The target was ferredoxin.

Target sequence: MIKYNILHYKEDCISCGACAAICPDFWEMDEEGMAHLKESHKVEDHWERQINSEDSRARNQEAAEACPVNIIKLQKID

Starting antibody Fv, numbered sequentially along each chain: VH: QVQLVQSGAEVKKPGASVKVSCKASGYSFKYALFNWMRQAPGQGLEWMGWILAYNADTKYADKFQGRVTFTLDTSISTAYMELSRLRSDDTAVYYCARHKDFKHAFAYWGQGTLVTVSS VL: DVVMTQSPLSLPVTLGQPASISCRSSQSLLNSYGANRLHWYLQKPGQSPQLLIYKGSKRDSGVPDRFSGSGSGTDFTLKISRVEAEDVGVYYCMQNFKMPYTFGQGTKLEIK

The predicted pose of the binder on its target:
């Protein structure tokens, strides 16, 4: 089983909307114009959500690569 | 390393339009966010807006709304800024710039393009 | 629009002496997550602006440690501990907290 943690450093978002356009199942723009990772929870200075499929990993990897300030990270979980 | 190379200087008459190019290299164009700024002679910097390469979404500063258009040509990794109905106070050096990682700030700048508007 | 006010606008400095530049914004640049969206640039003569300090206090890679930034909210300071000849140019603060993004008027640093 593949497990990854998606990390989002929301405080550094520049409101460009790229992640939500690329991966709308996971990303939305909130009412303040900041990107938000759906079904995530705040941990210290970032937001986290676990995923467990290659399809979810690949789609969120594209969102991470598209972020112009590189504030979306994927971490493998063993 | 990202490089942004802009088109050369231009001289225009009032009422004309100008189109400045910004060619990107050394990094993926597909997801780039191109910011445009200008600087009148002896003056400070002014942000004009941005274009997102992924879907061509644009944001224009209100001051330029209706006169500026940002476009892309992905086949040659180039962003464009077109400013119409030029006035003498549009004389400036025009810059393209991009963000870098967590910095929020424009870390990569083109060399600038002087546009002179004179009668 | 957020107004960015720099002082002084002209800063003659003797080589080897410290320099300090103030930037004030018309509203707080501290977002709800604790990040100051204030950045400092140097434009050397005949060159494009280059990033020095981001988020109020963080040095960009390759920037000498004689440059430091401090402050939060509405009041920010850029300091040069010992001015060198290559530090000549115009220093700008810039905010990207609220669109349109805005710059200060610039501070011209010269060696006297």
């Amino acid at each position: 089983m593949i497990k990854y943690n998606i990390l989002h450093y929301k405080e550094d978002c520049i409101s460009c909307g790229a992640c939500a356009a690329i991966c709308p199942d996971f990303w939305e723009m909130d009412e303040e114009g900041m990107a938000h990772l759906k079904e995530s929870h705040k941990v210290e200075d970032h937001w986290e959500r676990q995923i467990n499929s290659e399809d979810s990993r690949a789609r969120n990897q594209e969102a991470a690569e598209a972020c112009p300030v590189n504030i979306i990270k994927l971490q493998k979980i063993d | 390393q990202v490089q942004l190379v802009q088109s050369g200087a231009e001289v225009k008459k009032p009422g004309a339009s100008v189109k400045v190019s910004c060619k990107a290299s050394g990094y993926s164009f597909k997801y780039a966010l191109f910011n445009w700024m200008r600087q009148a002679p002896g003056q400070g910097l002014e942000w004009m807006g941005w274009i997102l390469a992924y879907n061509a979404d644009t944001k224009y500063a209100d001051k330029f709304q209706g006169r500026v258009t940002f476009t892309l040509d992905t086949s040659i990794s180039t962003a464009y800024m077109e400013l119409s109905r030029l006035r003498s106070d549009d004389t400036a050096v025009y810059y393209c710039a991009r963000h870098k990682d967590f910095k929020h700030a424009f870390a990569y700048w083109g060399q600038g393009t002087l546009v002179t508007v004179s009668s | 629009d957020v107004v960015m006010t720099q002082s002084p606008l002209s800063l003659p400095v003797t080589l080897g002496q410290p320099a300090s530049i103030s930037c004030r914004s018309s509203q707080s640049l501290l977002n709800s997550y604790g990040a100051n969206r204030l950045h400092w640039y140097l434009q050397k003569p005949g060159q494009s602006p280059q990033l020095l300090i981001y988020k109020g206090s963080k040095r960009d890679s390759g920037v000498p440690d004689r440059f430091s930034g401090s402050g939060s909210g509405t009041d920010f300071t850029l300091k040069i501990s010992r001015v060198e000849a290559e530090d000549v140019g115009v220093y700008y603060c810039m905010q990207n907290f609220k669109m349109p993004y805005t710059f200060g008027q610039g501070t011209k640093l010269e060696i006297k």

All structures and outcomes here were computed predictions, not laboratory measurements.

## Trial 1: heavy-chain L33V

Predicted affinity after L33V was reduced relative to the starting design, the first baseline. Heavy-chain Leu33, in CDR-H1, had rested against target Cys16 and Pro68. The valine variant could not be placed reliably, so insufficient reach was only a possible explanation.

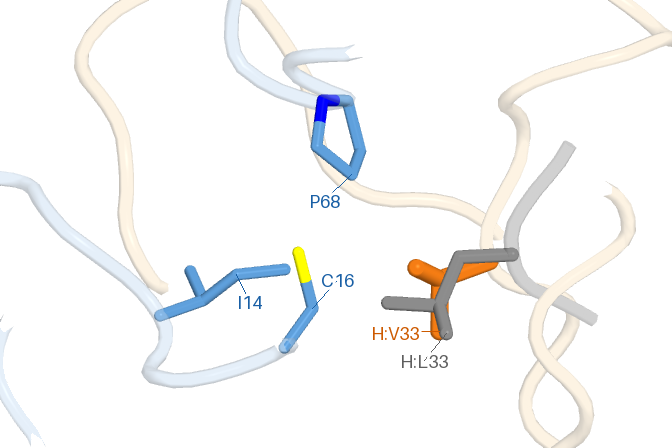
Heavy-chain L33V beside target Ile14, Cys16 and Pro68, with the old side chain gray, the new one orange and target residues blue. Throughout, dashed lines are the polar contacts of just the one model drawn; the text counts only contacts that most of the models share.

## Trial 2: light-chain Y33H

With Y33H, modelled binding was essentially untouched. Histidine in this CDR-L1 position kept tyrosine's contacts with target Lys10, Glu11 and Met34, suggesting that a smaller ring could do the same job. The baseline kept tyrosine.

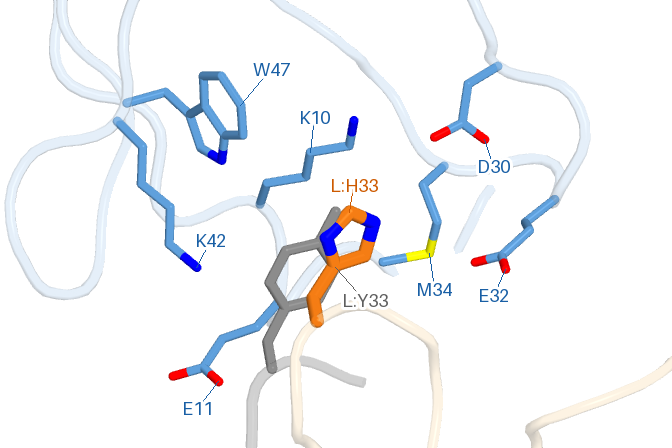
Light-chain Y33H near target Lys10, Glu11 and Met34.

## Trial 3: heavy-chain Y54V

The Y54V variant was predicted to be neither stronger nor weaker than the baseline, and was set aside. Both residues touched target Ile22 from CDR-H2, a hydrophobic contact that apparently needed no aromatic ring.

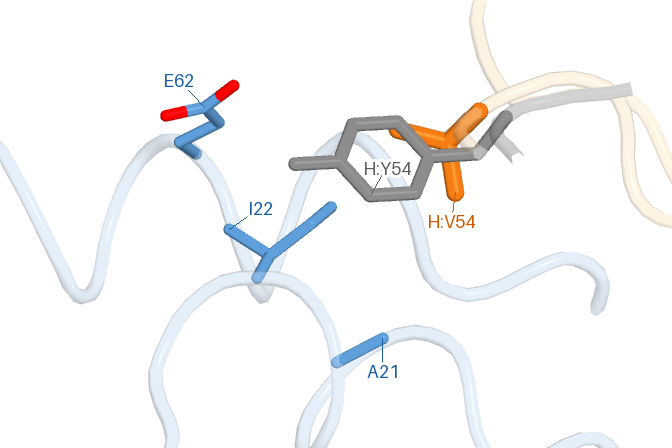
Heavy-chain Y54V with target Ala21, Ile22 and Glu62.

## Trial 4: heavy-chain Y31R

The binding prediction for Y31R was a gain. In CDR-H1, tyrosine had contacted target Ile22, Glu65 and Ala66 and hydrogen-bonded to Glu62. Arginine instead lay along target Cys67 and Pro68, hydrogen-bonding to Asn70 and the Glu65 backbone. Meanwhile, heavy-chain Tyr54 took over the Glu62 bond and Ala66 contact. A long, flexible donor probably suited this target loop while leaving the helix to Tyr54. Y31R joined the baseline.

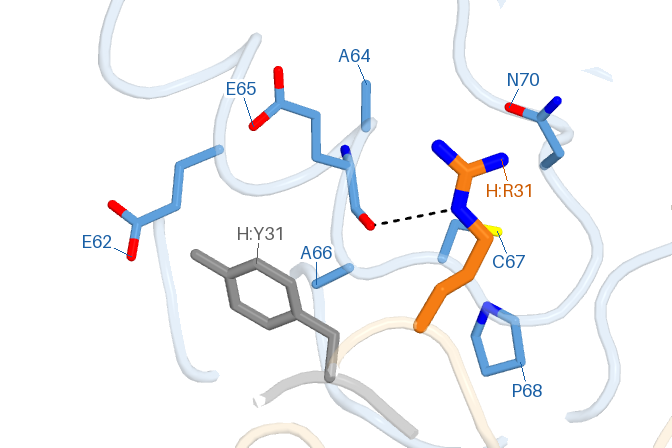
Heavy-chain Y31R with target Glu62, Glu65, Cys67, Pro68 and Asn70.

## Trial 5: light-chain Y33D

The Y33D variant was predicted to bind about as tightly as the new baseline, where tyrosine also hydrogen-bonded to target Lys10 and touched Trp47. Aspartate kept only the packing against Lys10 and Glu11. New contacts nearby, including a backbone hydrogen bond from light-chain Ser32 to target Glu32, may have compensated. The edit was not kept.

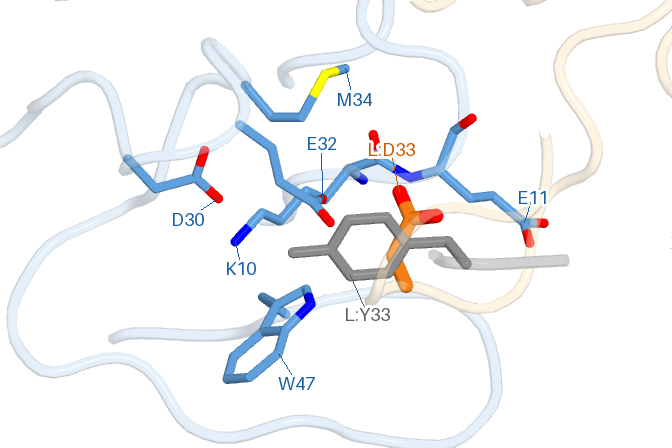
Light-chain Y33D near target Lys10, Glu11, Met34 and Trp47.

## Trial 6: heavy-chain H99W

Computed affinity after H99W was reduced, so histidine stayed. Both side chains lay against target Ile14 and Val69 from CDR-H3, and the contacts did not explain the loss. The larger indole may have fitted less comfortably.

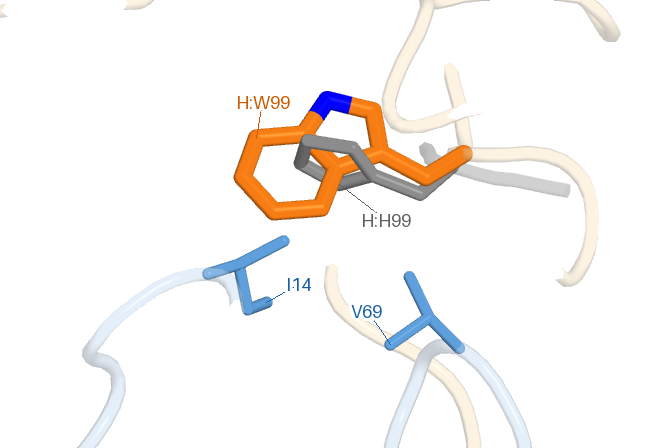
Heavy-chain H99W beside target Ile14 and Val69.

## Trial 7: light-chain Y33I

Y33I was expected to leave binding much as it was, and was not adopted. Like aspartate, isoleucine touched target Lys10 and Glu11 but gave up Met34, Trp47 and the Lys10 hydrogen bond. Similar results from such different side chains suggested a tolerant position.

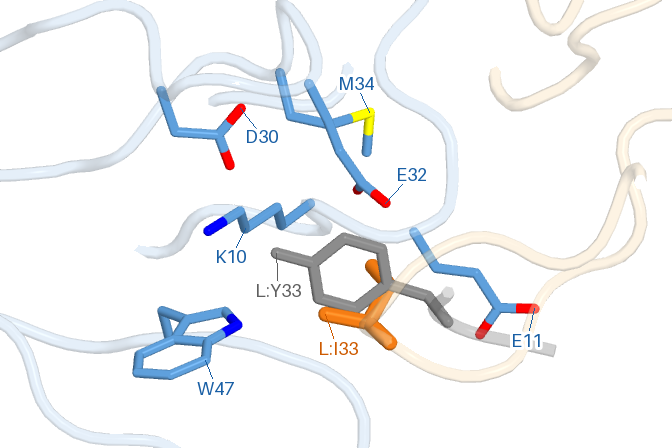
Light-chain Y33I with target Lys10, Glu11, Met34 and Trp47.

## Trial 8: light-chain Y33E

Built from the baseline, the Y33E variant was the stronger predicted binder. Glutamate lost tyrosine's contact with target Met34 and its bond to Lys10, but still touched Lys10, Glu11 and Trp47. It added a salt bridge to Lys42 and a hydrogen bond to Trp47. Aspartate, one methylene shorter, had made neither, so the gain probably required both charge and reach. Y33E was carried forward.

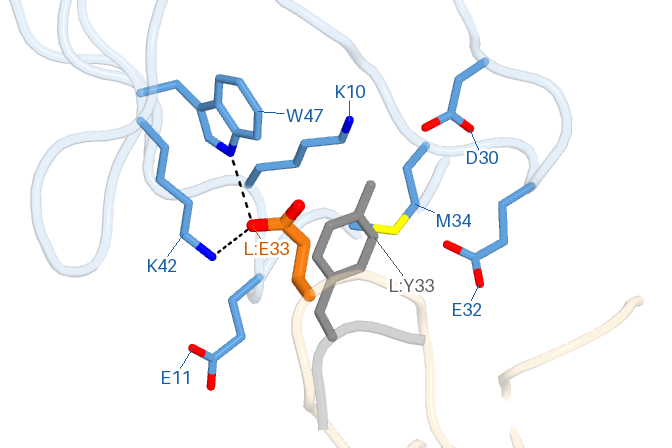
Light-chain Y33E among target Lys10, Glu11, Lys42 and Trp47.

## Trial 9: light-chain R37W

The binding prediction for R37W was a large loss, and the edit was dropped. Light-chain Arg37, in CDR-L1, had hydrogen-bonded to the backbone of target Glu11 and Cys13. No dependable arrangement emerged for the variant, but a bulky indole plausibly could not reproduce those bonds.

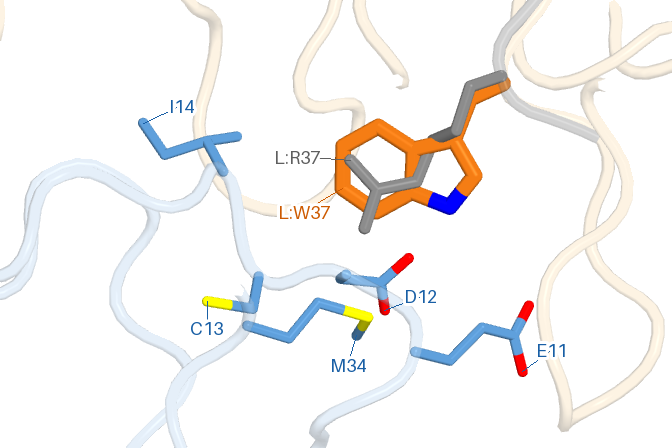
Light-chain R37W laid onto the earlier design's pose, near target Glu11, Asp12 and Cys13.

## Trial 10: heavy-chain R31S

The R31S variant was modelled as binding about as tightly as the baseline. Arginine had been touching target Glu65 and Asn70 and bonding to the Cys67 backbone, whereas serine touched only Ala66. This hinted that the earlier gain owed something to removing tyrosine. Arginine was retained.

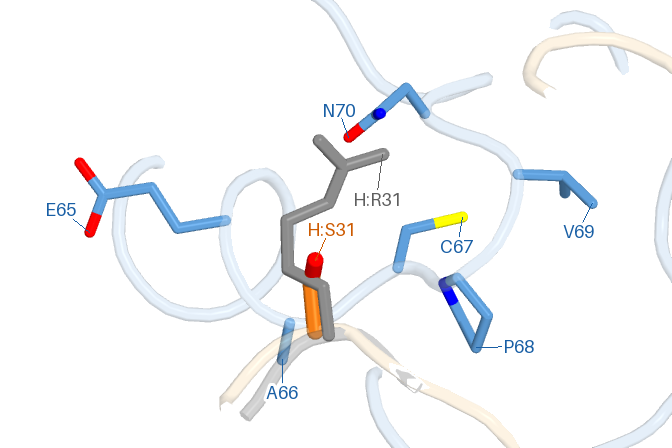
Heavy-chain R31S with target Glu65, Ala66, Cys67 and Asn70.

## Trial 11: heavy-chain Y54K

Predicted affinity fell after Y54K. Lysine kept the contacts with target Ile22 and Ala66, and replaced tyrosine's packing and hydrogen bond at Glu62 with a salt bridge. Since valine had been tolerated in the starting design, the cost may have come from placing a charge against a partly hydrophobic surface. Tyrosine stayed.

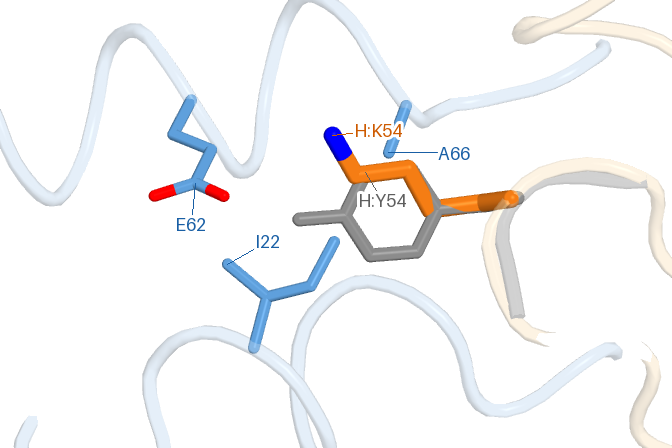
Heavy-chain Y54K beside target Ile22, Glu62 and Ala66.

## Trial 12: heavy-chain D101T

With D101T, binding was expected to be compromised. The CDR-H3 aspartate had touched target Val69 and hydrogen-bonded to Asn70, while threonine merely touched Asn70. Heavy-chain Phe102 also lost its Asn70 contact. The carboxylate, which was kept, probably helped seat CDR-H3 by accepting that hydrogen bond.

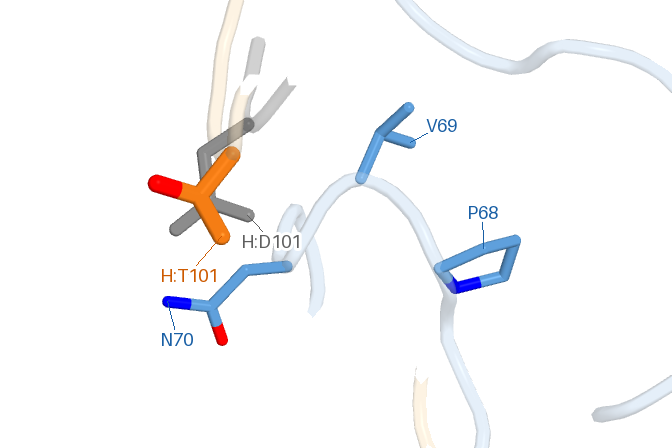
Heavy-chain D101T near target Pro68, Val69 and Asn70.

## Trial 13: light-chain R37F

The R37F variant was a weaker predicted binder than the baseline, and was discarded. Phenylalanine leaned on target Met34 but had no side-chain donors for the Glu11 and Cys13 backbone. Together with R37W, this suggested that aromatic packing could not replace arginine's hydrogen bonds.

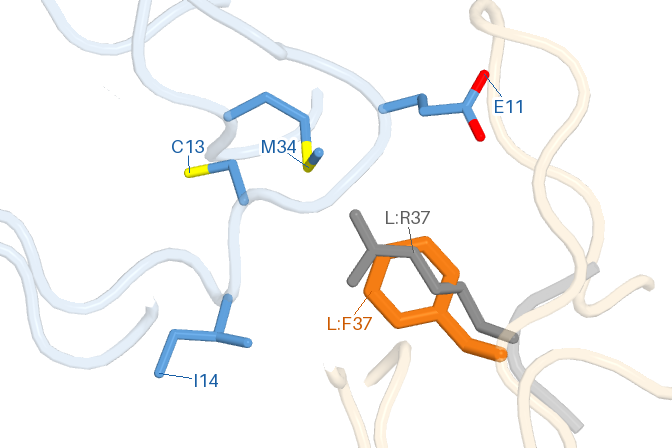
Light-chain R37F with target Glu11, Cys13, Ile14 and Met34.

## Trial 14: light-chain N31D

The computed result for N31D was a loss of binding, so asparagine remained in CDR-L1. Both residues touched target Met34, leaving the difference unexplained by contacts. Repulsion from nearby target Glu11 and Glu32 was one possibility.

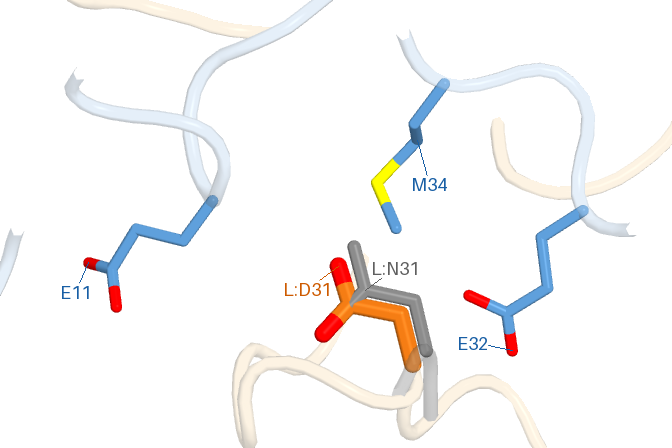
Light-chain N31D near target Glu11, Glu32 and Met34.

## Trial 15: heavy-chain H104P

The H104P variant was predicted to bind far more tightly than the baseline. By this stage, histidine only grazed target Asp12 and Ile14. Proline settled against Asp12, and light-chain Lys55 gained packing there too. These changes seemed modest for so large an effect, and proline may also have stiffened CDR-H3 in a suitable shape. H104P entered the baseline.

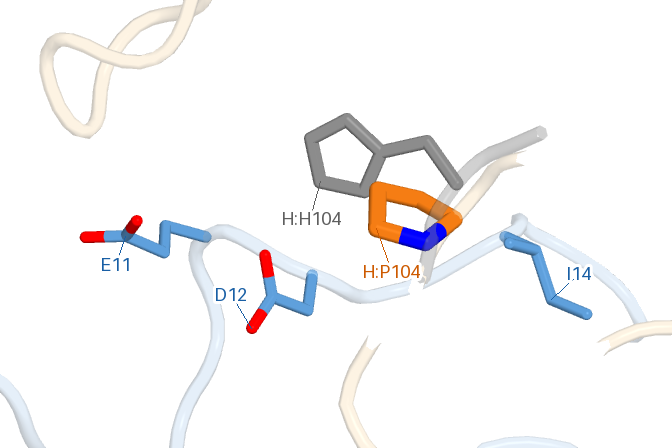
Heavy-chain H104P beside target Glu11, Asp12 and Ile14.

## Trial 16: light-chain L30I

Predicted affinity after L30I was essentially unchanged. Either isomer only brushed target Glu32 from CDR-L1, so the side chain probably contributed little directly. Leucine stayed.

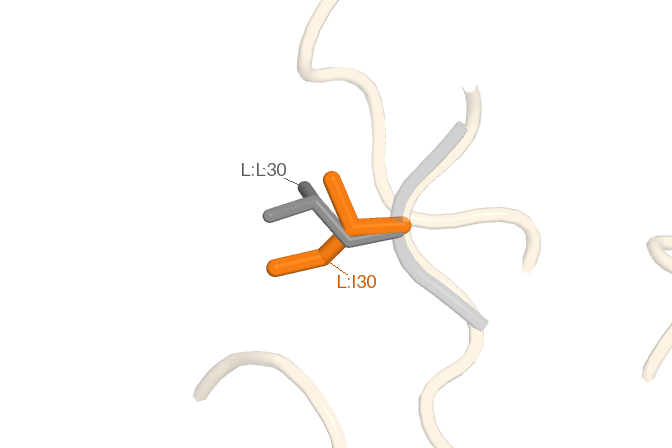
Light-chain L30I, with no target residue close enough to be drawn.

## The final design and the target's preferences

The best design carried heavy-chain Y31R + H104P and light-chain Y33E. It was predicted to bind far better than the start, with a confidently modelled interface.

Final sequence: VH: QVQLVQSGAEVKKPGASVKVSCKASGYSFKRALFNWMRQAPGQGLEWMGWILAYNADTKYADKFQGRVTFTLDTSISTAYMELSRLRSDDTAVYYCARHKDFKPAFAYWGQGTLVTVSS VL: DVVMTQSPLSLPVTLGQPASISCRSSQSLLNSEGANRLHWYLQKPGQSPQLLIYKGSKRDSGVPDRFSGSGSGTDFTLKISRVEAEDVGVYYCMQNFKMPYTFGQGTKLEIK

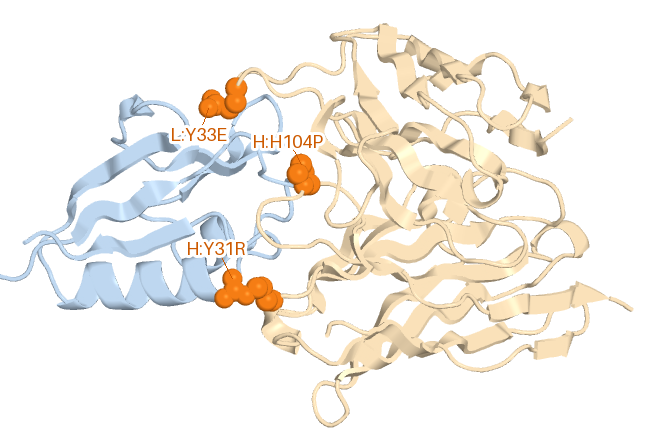
The whole final complex, with the target pale blue, the binder pale orange and side chains that differ from the start as orange spheres.

The predictions favored a heavy chain that covered the target's nonpolar loop residues. Heavy-chain Leu33, Trp50, Leu52 and His99 together met target Ile14, Cys16, Pro68 and Val69, while heavy-chain Phe102 lay against target Tyr9, Ile71 and Lys73. Around this core, the preferred heavy-chain residues were proline at 104, aspartate at 101 for target Asn70, arginine or serine at 31, and an uncharged side chain such as tyrosine at 54.

On the light chain, the predictions favored well-placed polar groups: glutamate at 33 to reach target Lys42 and Trp47, arginine at 37 to bond to the target backbone at Cys13, and neutral asparagine at 31.

They disfavored shortening heavy-chain Leu33, enlarging heavy-chain His99, removing the carboxylate of heavy-chain Asp101, and putting aromatics at light-chain 37. Lysine at heavy-chain 54 and aspartate at light-chain 31 were also best avoided: a charge appeared useful only where its whole neighbourhood suited it, and a new salt bridge alone did not ensure a predicted gain.